Mutating a minibinder against a bacterial TlpA family protein disulfide reductase

The starting design is a helical minibinder of 78 residues that lays its first helix against the target, a bacterial TlpA family protein disulfide reductase. Nothing here was measured: all structures and effects on binding come from computer prediction.

Target: MRFALLVSLFLLAACGGDAPNVPGNGSPAPAFKAERLSGGTLELPGDLAGKVVAIRFWADWCPYCRNEMAALNPLYADLKAQGMEMLAVNVAQGLDRIEPFVADLKIVYPVLFDPDGAIARSYGVSALPVTWFVDREGRLRGKIVGESTPDIFLARARELLGNPHGQ

Starting design: GYHLSDVEFEFVLEYVVMRAEQKNGGKPLKKSVAERRLYRFLAKKDPDEDLSDIVKDRVEEMEEYLAKKAAAGEDDDD

A model of the two together, with the target as the first chain:
Amino acid sequence: MRFALLVSLFLLAACGGDAPNVPGNGSPAPAFKAERLSGGTLELPGDLAGKVVAIRFWADWCPYCRNEMAALNPLYADLKAQGMEMLAVNVAQGLDRIEPFVADLKIVYPVLFDPDGAIARSYGVSALPVTWFVDREGRLRGKIVGESTPDIFLARARELLGNPHGQ
Amino acid sequence: GYHLSDVEFEFVLEYVVMRAEQKNGGKPLKKSVAERRLYRFLAKKDPDEDLSDIVKDRVEEMEEYLAKKAAAGEDDDD
Repeated sequence: MRFALLVSLFLLAACGGDAPNVPGNGSPAPAFKAERLSGGTLELPGDLAGKVVAIRFWADWCPYCRNEMAALNPLYADLKAQGMEMLAVNVAQGLDRIEPFVADLKIVYPVLFDPDGAIARSYGVSALPVTWFVDREGRLRGKIVGESTPDIFLARARELLGNPHGQ
Repeated sequence: GYHLSDVEFEFVLEYVVMRAEQKNGGKPLKKSVAERRLYRFLAKKDPDEDLSDIVKDRVEEMEEYLAKKAAAGEDDDD
């Protein structure tokens, strides 16, 4: 039937043929539910209401990820005390890759699974690493794409933490 | 050896192409350059594995990605 063909073509265009709608600054952060490496699940925005959130998308093969993620460890306790949460979302890998990486670097902030890459794609992530920032109201407030430093990360974090209602 | 799911391979390919384009002044890559970069990247992860068949098996996905990037670059002139 012609309507069935049109529906199929529309679904193909929505699922595979079109560039996805990517979120921009000021948009609500795409919602997700993910399993933690430490056990249980985390749901954004519900579990993180009122917090500034940094969401880092990473994989073990990413050269920048090791040094940059290790460099964030000493910052975490102080930033968390100021109302920030840091999430390390692993893209498309399993425990056999994630556990050694996290243990080797002694990562102290939450690590989440994204085994089908759906969370990364909902955030418009196409190359790693990417760090998105979410304000206390759950809205996207910019990203860092590719190579970064602790100073760049802190500048973004401090801006958002110094504005309790976001800008 | 080093096994990549289809989903993980998509992200690896995107990273390898992005890095190679940065080194190529931001210009699109020839297929042969992209194949060599992918092979070198994978060989660092599993140097004892013969990866030529793995790269060949993924060539169609790589060609589709490079074509998609070229079209997106025409629409998204930065």

Along that helix, V7 rests against target A92 and D116, and F11 lies among target W61, V91, G117, A120 and R121. Binder E8 hydrogen bonds to target W61 and Q93 and forms a salt bridge with R97, while E10 and E14 pair with target R121. Binder V12, Y15, F41 and K45 also meet target W61. Toward the edges, Y2 hydrogen bonds to target R97, and R19 to target Y64.

Each step makes one mutation in the reference, the best design so far, and is compared with it.

1. What does D48E do in a binder loop? Predicted binding stays about the same. Neither aspartate nor glutamate has a lasting contact with the target here, and the mutation keeps the charge while adding only a methylene group. The starting design remains the reference.

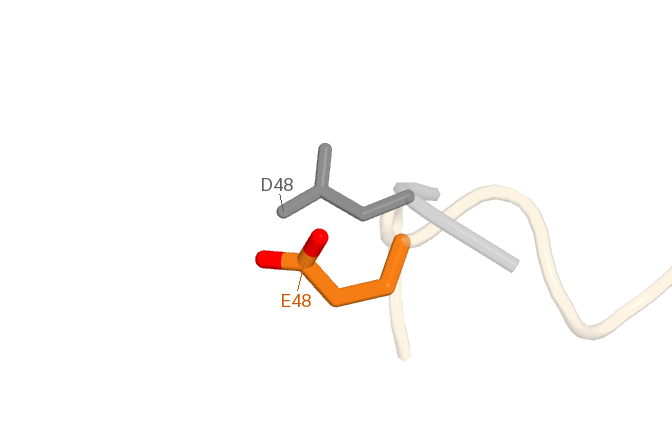
Close-up of D48E, with the old side chain gray and the new one orange; target residues, blue in these views, are too distant to be drawn here. Only one of the repeated predictions is pictured each time, with dashes for its possible hydrogen bonds; the text goes by what most predictions agree on, which may be fewer bonds.

2. What follows from Y39R in the binder's second helix? Computed binding goes up sharply, and this becomes the reference. Neither side chain holds a contact with the target, but the pose shifts. Binder F11 gains target L128, and binder L51 and S52 settle against target W61. Y2 lets go of target R97, and E10 loses its salt bridge to target R121. The benefit is probably indirect, from a seating that covers the tryptophan better.

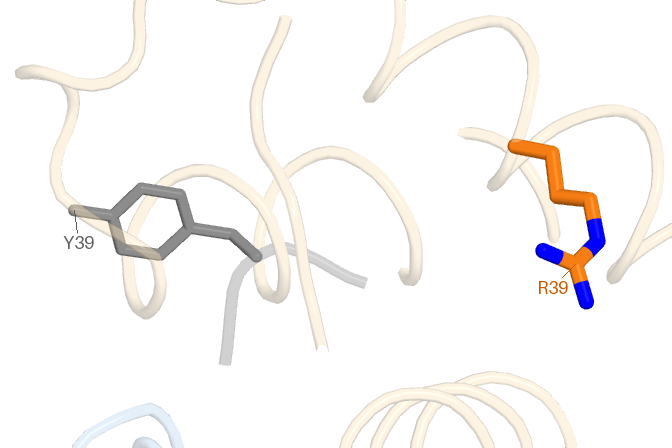
Y39R, with the old binder laid onto the new pose and no target residue near enough to draw.

3. How does K56A, in the third helix, fare? There is no appreciable change in predicted binding, and the reference stands. The lysine leans on target P63, which alanine does not reach, and the hydrogen bond from binder R19 to target Y64 also disappears. Both contacts appear dispensable.

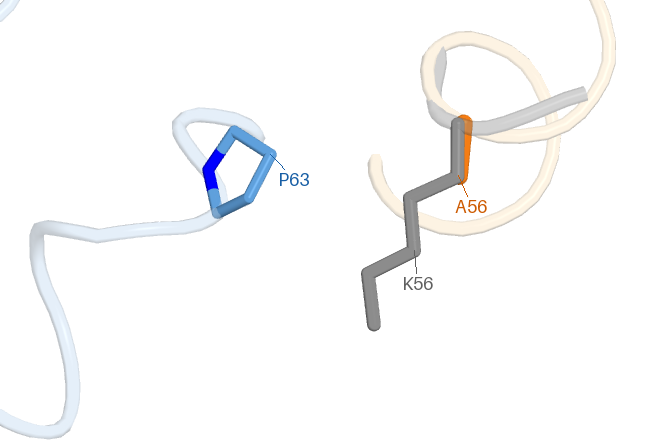
K56A beside target P63.

4. What happens with F11K? Predicted binding is far weaker, so F11 stays. Its ring occupies a largely nonpolar pocket formed by target W61, V91, A120, V125, S126 and L128. With lysine, the binder can no longer be placed reliably. A flexible, charged chain is probably a poor substitute for a broad ring in a site sheltered from water.

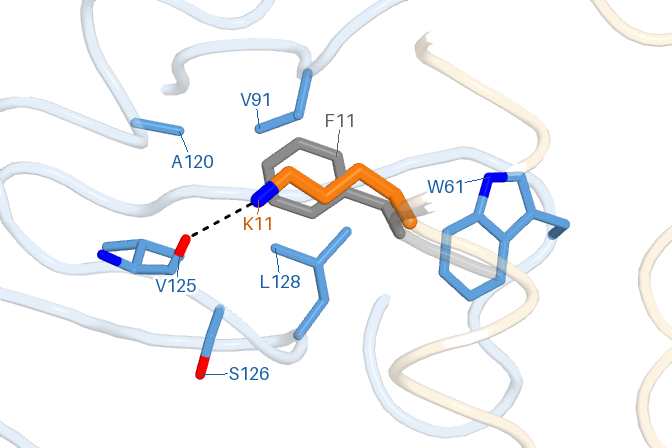
F11K among target W61, V91, A120, V125, S126 and L128.

5. And E8P, in the first helix? Computed binding drops steeply, and the mutation is discarded. Although it lies near the like charge of target D60, the glutamate hydrogen bonds to target W61 and Q93 and pairs with R97. The proline variant has no dependable pose. Proline cannot supply those side-chain bonds and may also distort the helix.

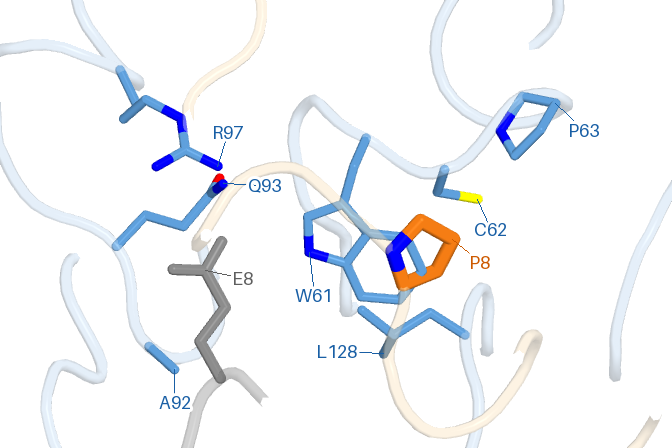
E8P laid onto the earlier design's pose, with target W61, C62, P63, A92, Q93, R97 and L128.

6. Where does Y15L lead? Predicted binding is weaker, and the reference is unchanged. Tyrosine lies against target W61 and P63, whereas leucine meets W61 and Y64. Binder V55 takes up contact with P63, and R19 loses its hydrogen bond to target Y64. Leucine may fit this spot less well, though the contacts give no clear cause.

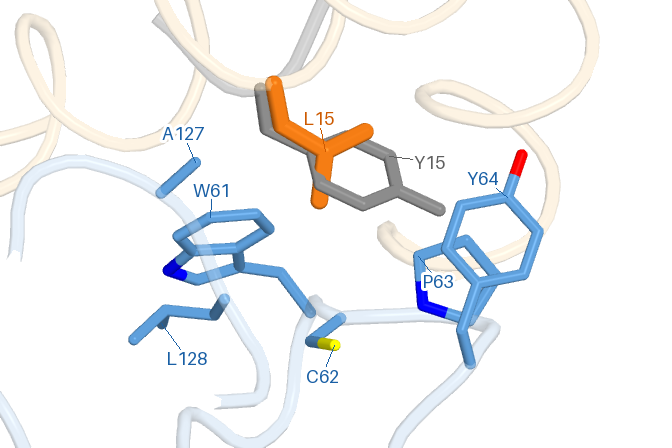
Y15L with target W61, C62, P63, Y64, A127 and L128.

7. What is the effect of E63L in the binder's third helix? Computed binding goes down a long way, and the glutamate is kept. Neither residue has a steady hold on the target, yet the pose moves and binder L51 and S52 come away from target W61. These contacts arrived with Y39R, which strengthens the suspicion that this seating matters.

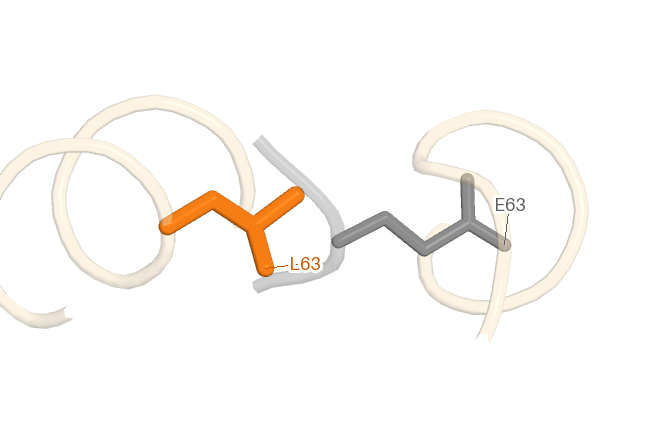
E63L, with the old binder laid onto the new pose and no target residue within drawing range.

8. What comes of V12L? Computed binding goes down, so valine stays. Both side chains rest against target W61, and the contacts alone do not explain the difference. One possibility is that the space beside the tryptophan suits compact valine better than longer leucine.

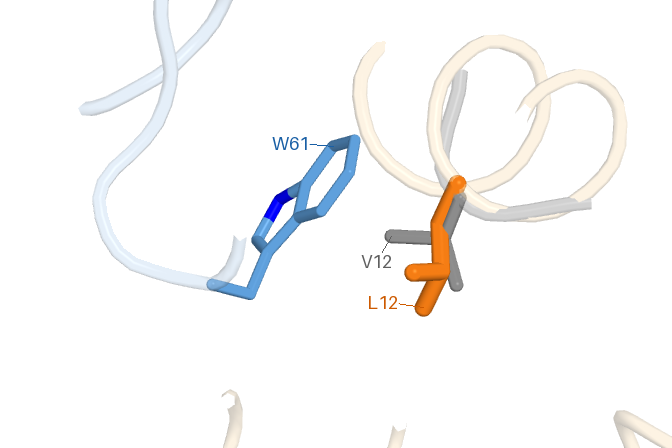
V12L next to target W61.

9. How does Y15V compare? Predicted binding holds roughly level, and the reference keeps Y15. Valine gives up target P63 but touches W61, Y64, A127 and L128. Binder E8 lies more closely against W61, V55 picks up P63, and the hydrogen bond from R19 to target Y64 is lost. The gains and losses seem to balance, so an aromatic ring is apparently not required here.

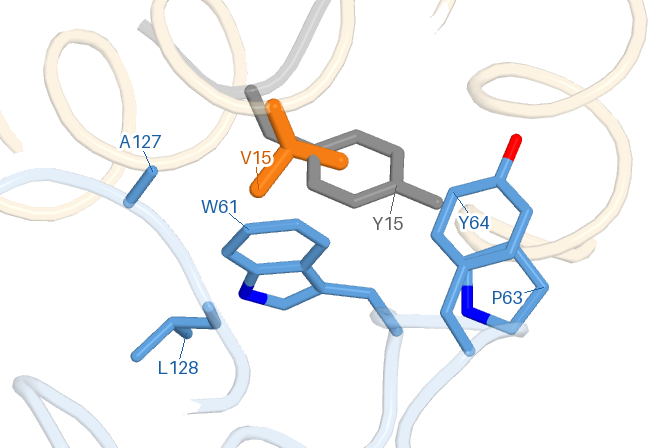
Y15V with target W61, P63, Y64, A127 and L128.

10. What does F11D bring? Predicted binding is much weaker, and F11 is retained. The ring's contacts, from target W61 across to L128, give way to a complex whose arrangement is uncertain. Since both charges fare badly, the likely problem is lost nonpolar bulk together with the cost of burying a charge of either sign.

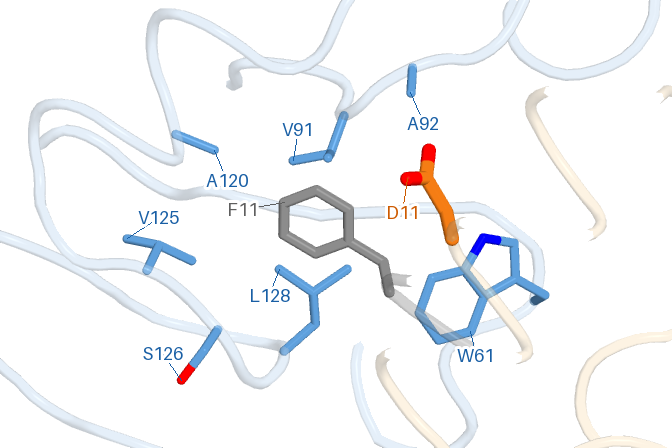
F11D among target W61, V91, A92, A120, V125, S126 and L128.

11. What about R19I? Computed binding is essentially unchanged, and the reference carries on with arginine. R19 both hydrogen bonds to target Y64 and lies against it, while isoleucine only grazes that residue. As with K56A, losing the bond costs little, perhaps because water can satisfy such polar groups at the rim of an interface.

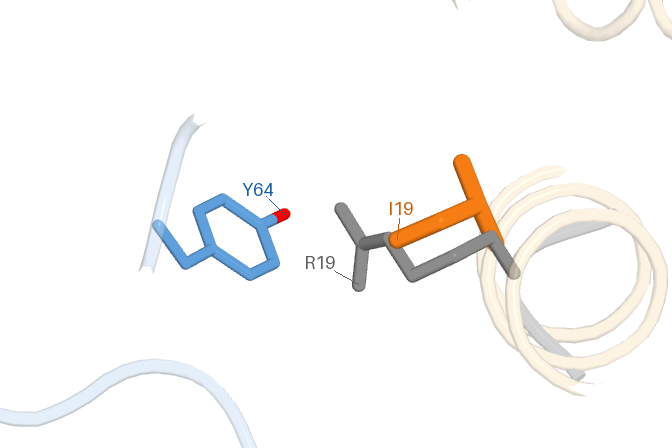
R19I beside target Y64.

12. What happens when the second helix takes L38F? Computed binding falls heavily, and the mutation is dropped. The leucine has no regular contact with the target, yet phenylalanine leaves the binder without a trustworthy placement. The larger ring may disturb the way the binder's own helices fit together.

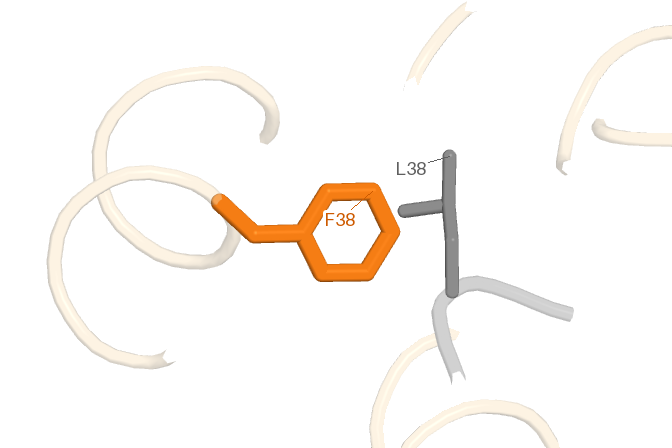
L38F laid onto the earlier design's pose, with no target residue close enough to show.

13. How does E8L turn out? Predicted binding is far weaker, so E8 remains. Leucine still touches target W61, but it cannot reproduce the hydrogen bonds to W61 and Q93 or the salt bridge to R97. Because leucine is comfortable in helices, the loss points to those polar bonds, which seem to outweigh any repulsion from target D60.

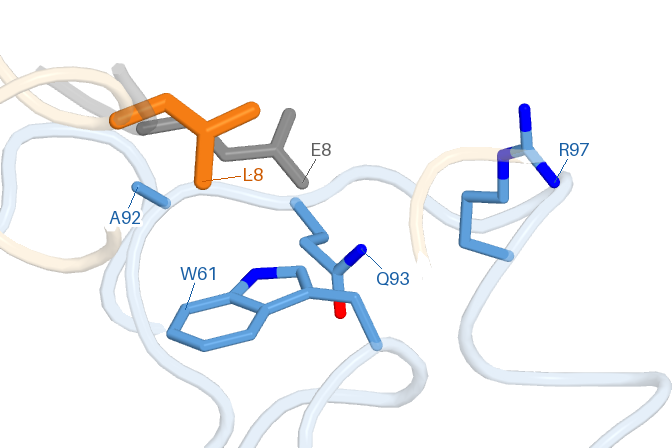
E8L with target W61, A92, Q93 and R97.

14. What does E14H change? Computed binding goes down, and the reference is kept. Glutamate only brushes target S126 and A127, while histidine sits against both and hydrogen bonds to the backbone of S126. The added contact does not account for the outcome. Losing the negative charge, or accommodating a ring, may cost more than the new bond returns.

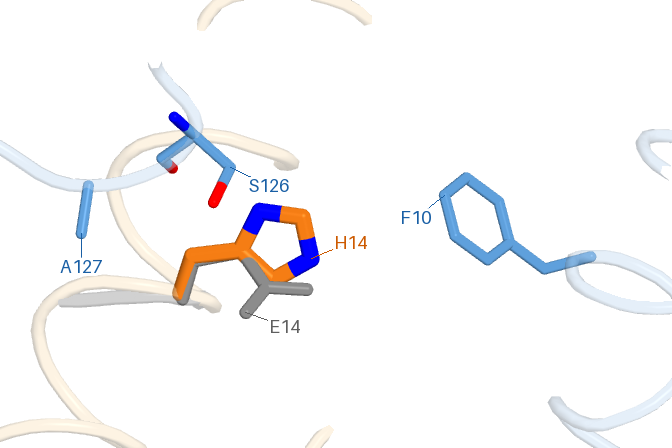
E14H, with the old binder laid onto the new pose, near target F10, S126 and A127.

15. And E14F at the same position? Predicted binding is much weaker, and glutamate stays. In place of a light touch on target S126 and A127, there is no well-defined pose at all. Both neutral rings do worse than glutamate, and the larger, nonpolar one does worst, suggesting that this edge favors a flexible polar side chain.

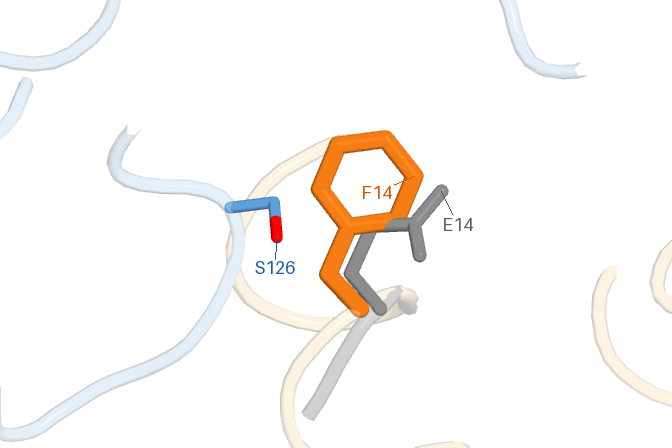
E14F near target S126.

16. What results from E8D? Computed binding goes down sharply, leaving the reference as it is. Glutamate bonds to target W61, Q93 and R97, whereas the aspartate variant cannot be positioned with any certainty. The charge is the same but the chain is one carbon shorter. Taken with proline and leucine, this suggests that the site needs both the carboxylate and the reach to deliver it.

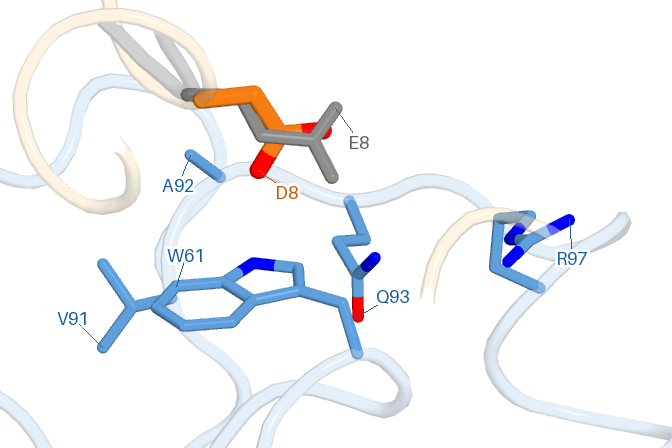
E8D with target W61, V91, A92, Q93 and R97.

17. What does Y15S do? Predicted binding is stronger, and this becomes the reference. Serine keeps contact with target W61, gives up P63 and hydrogen bonds to the backbone of L128. Binder V55 takes over at P63, and F11 trades target V125 for G117. V55 also reaches P63 in the leucine and valine variants, so serine's advantage more plausibly comes from its small size and a hydroxyl able to meet the target's backbone.

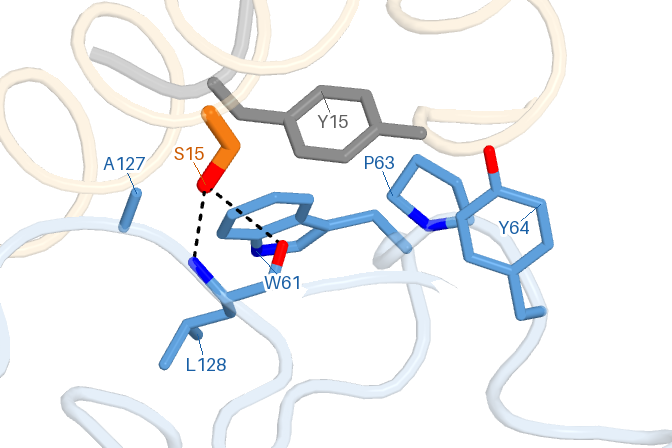
Y15S with target W61, P63, Y64, A127 and L128.

18. How does E35A, in the second helix, play out? Computed binding drops a great deal, and the mutation is not kept. Neither glutamate nor alanine has a persistent contact with the target, so the interface offers no explanation. The glutamate may help maintain the binder's own shape.

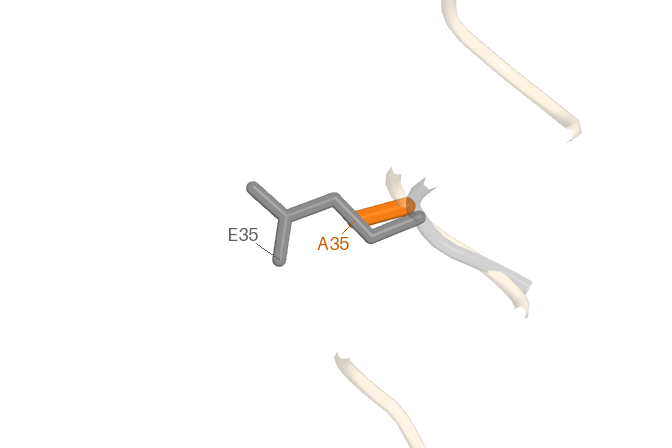
E35A, with no target residue near enough to be drawn.

The best design overall carries Y39R and Y15S. Its predicted binding is far stronger than that of the starting design, and its interface is modelled with confidence.

Final design: GYHLSDVEFEFVLESVVMRAEQKNGGKPLKKSVAERRLRRFLAKKDPDEDLSDIVKDRVEEMEEYLAKKAAAGEDDDD

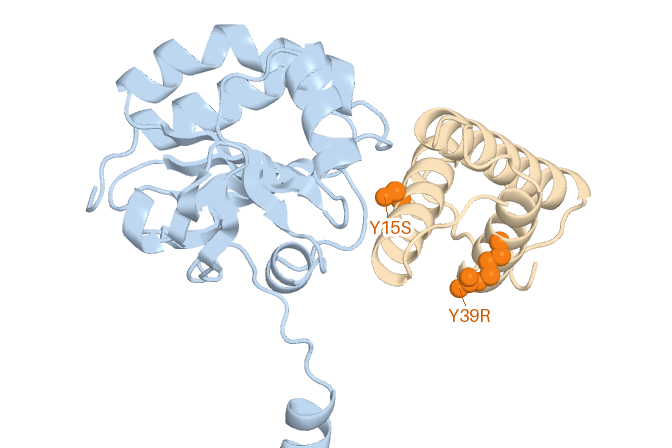
The whole final complex, with the target pale blue, the binder pale orange and the side chains that differ from the start as orange spheres.

What does this target want from a binder? The predictions favor an interface built around target W61, which is met by binder E8, F11, V12 and S15 from the first helix and L51, S52 and V55 from the third. At position 11 they favor a large nonpolar ring for the pocket lined by target W61, V91, A120 and L128. At position 8 they favor glutamate, long enough to bond with target W61, Q93 and R97. Compact valine is preferred at 12, and at 15 a small serine that hydrogen bonds to the backbone of target L128. Binder V7 and M18 add nonpolar contact at target A92 and A127 respectively, though neither was varied.

The predictions argue against a charge at 11, proline, leucine or aspartate at 8, leucine at 12 or 15, and rings in place of E14. Binder positions 19, 48 and 56 tolerate the mutations tried. Positions off the interface still call for care: the modelled complex favors keeping E35, L38, R39 and E63, probably because they shape the binder and how it sits on the target.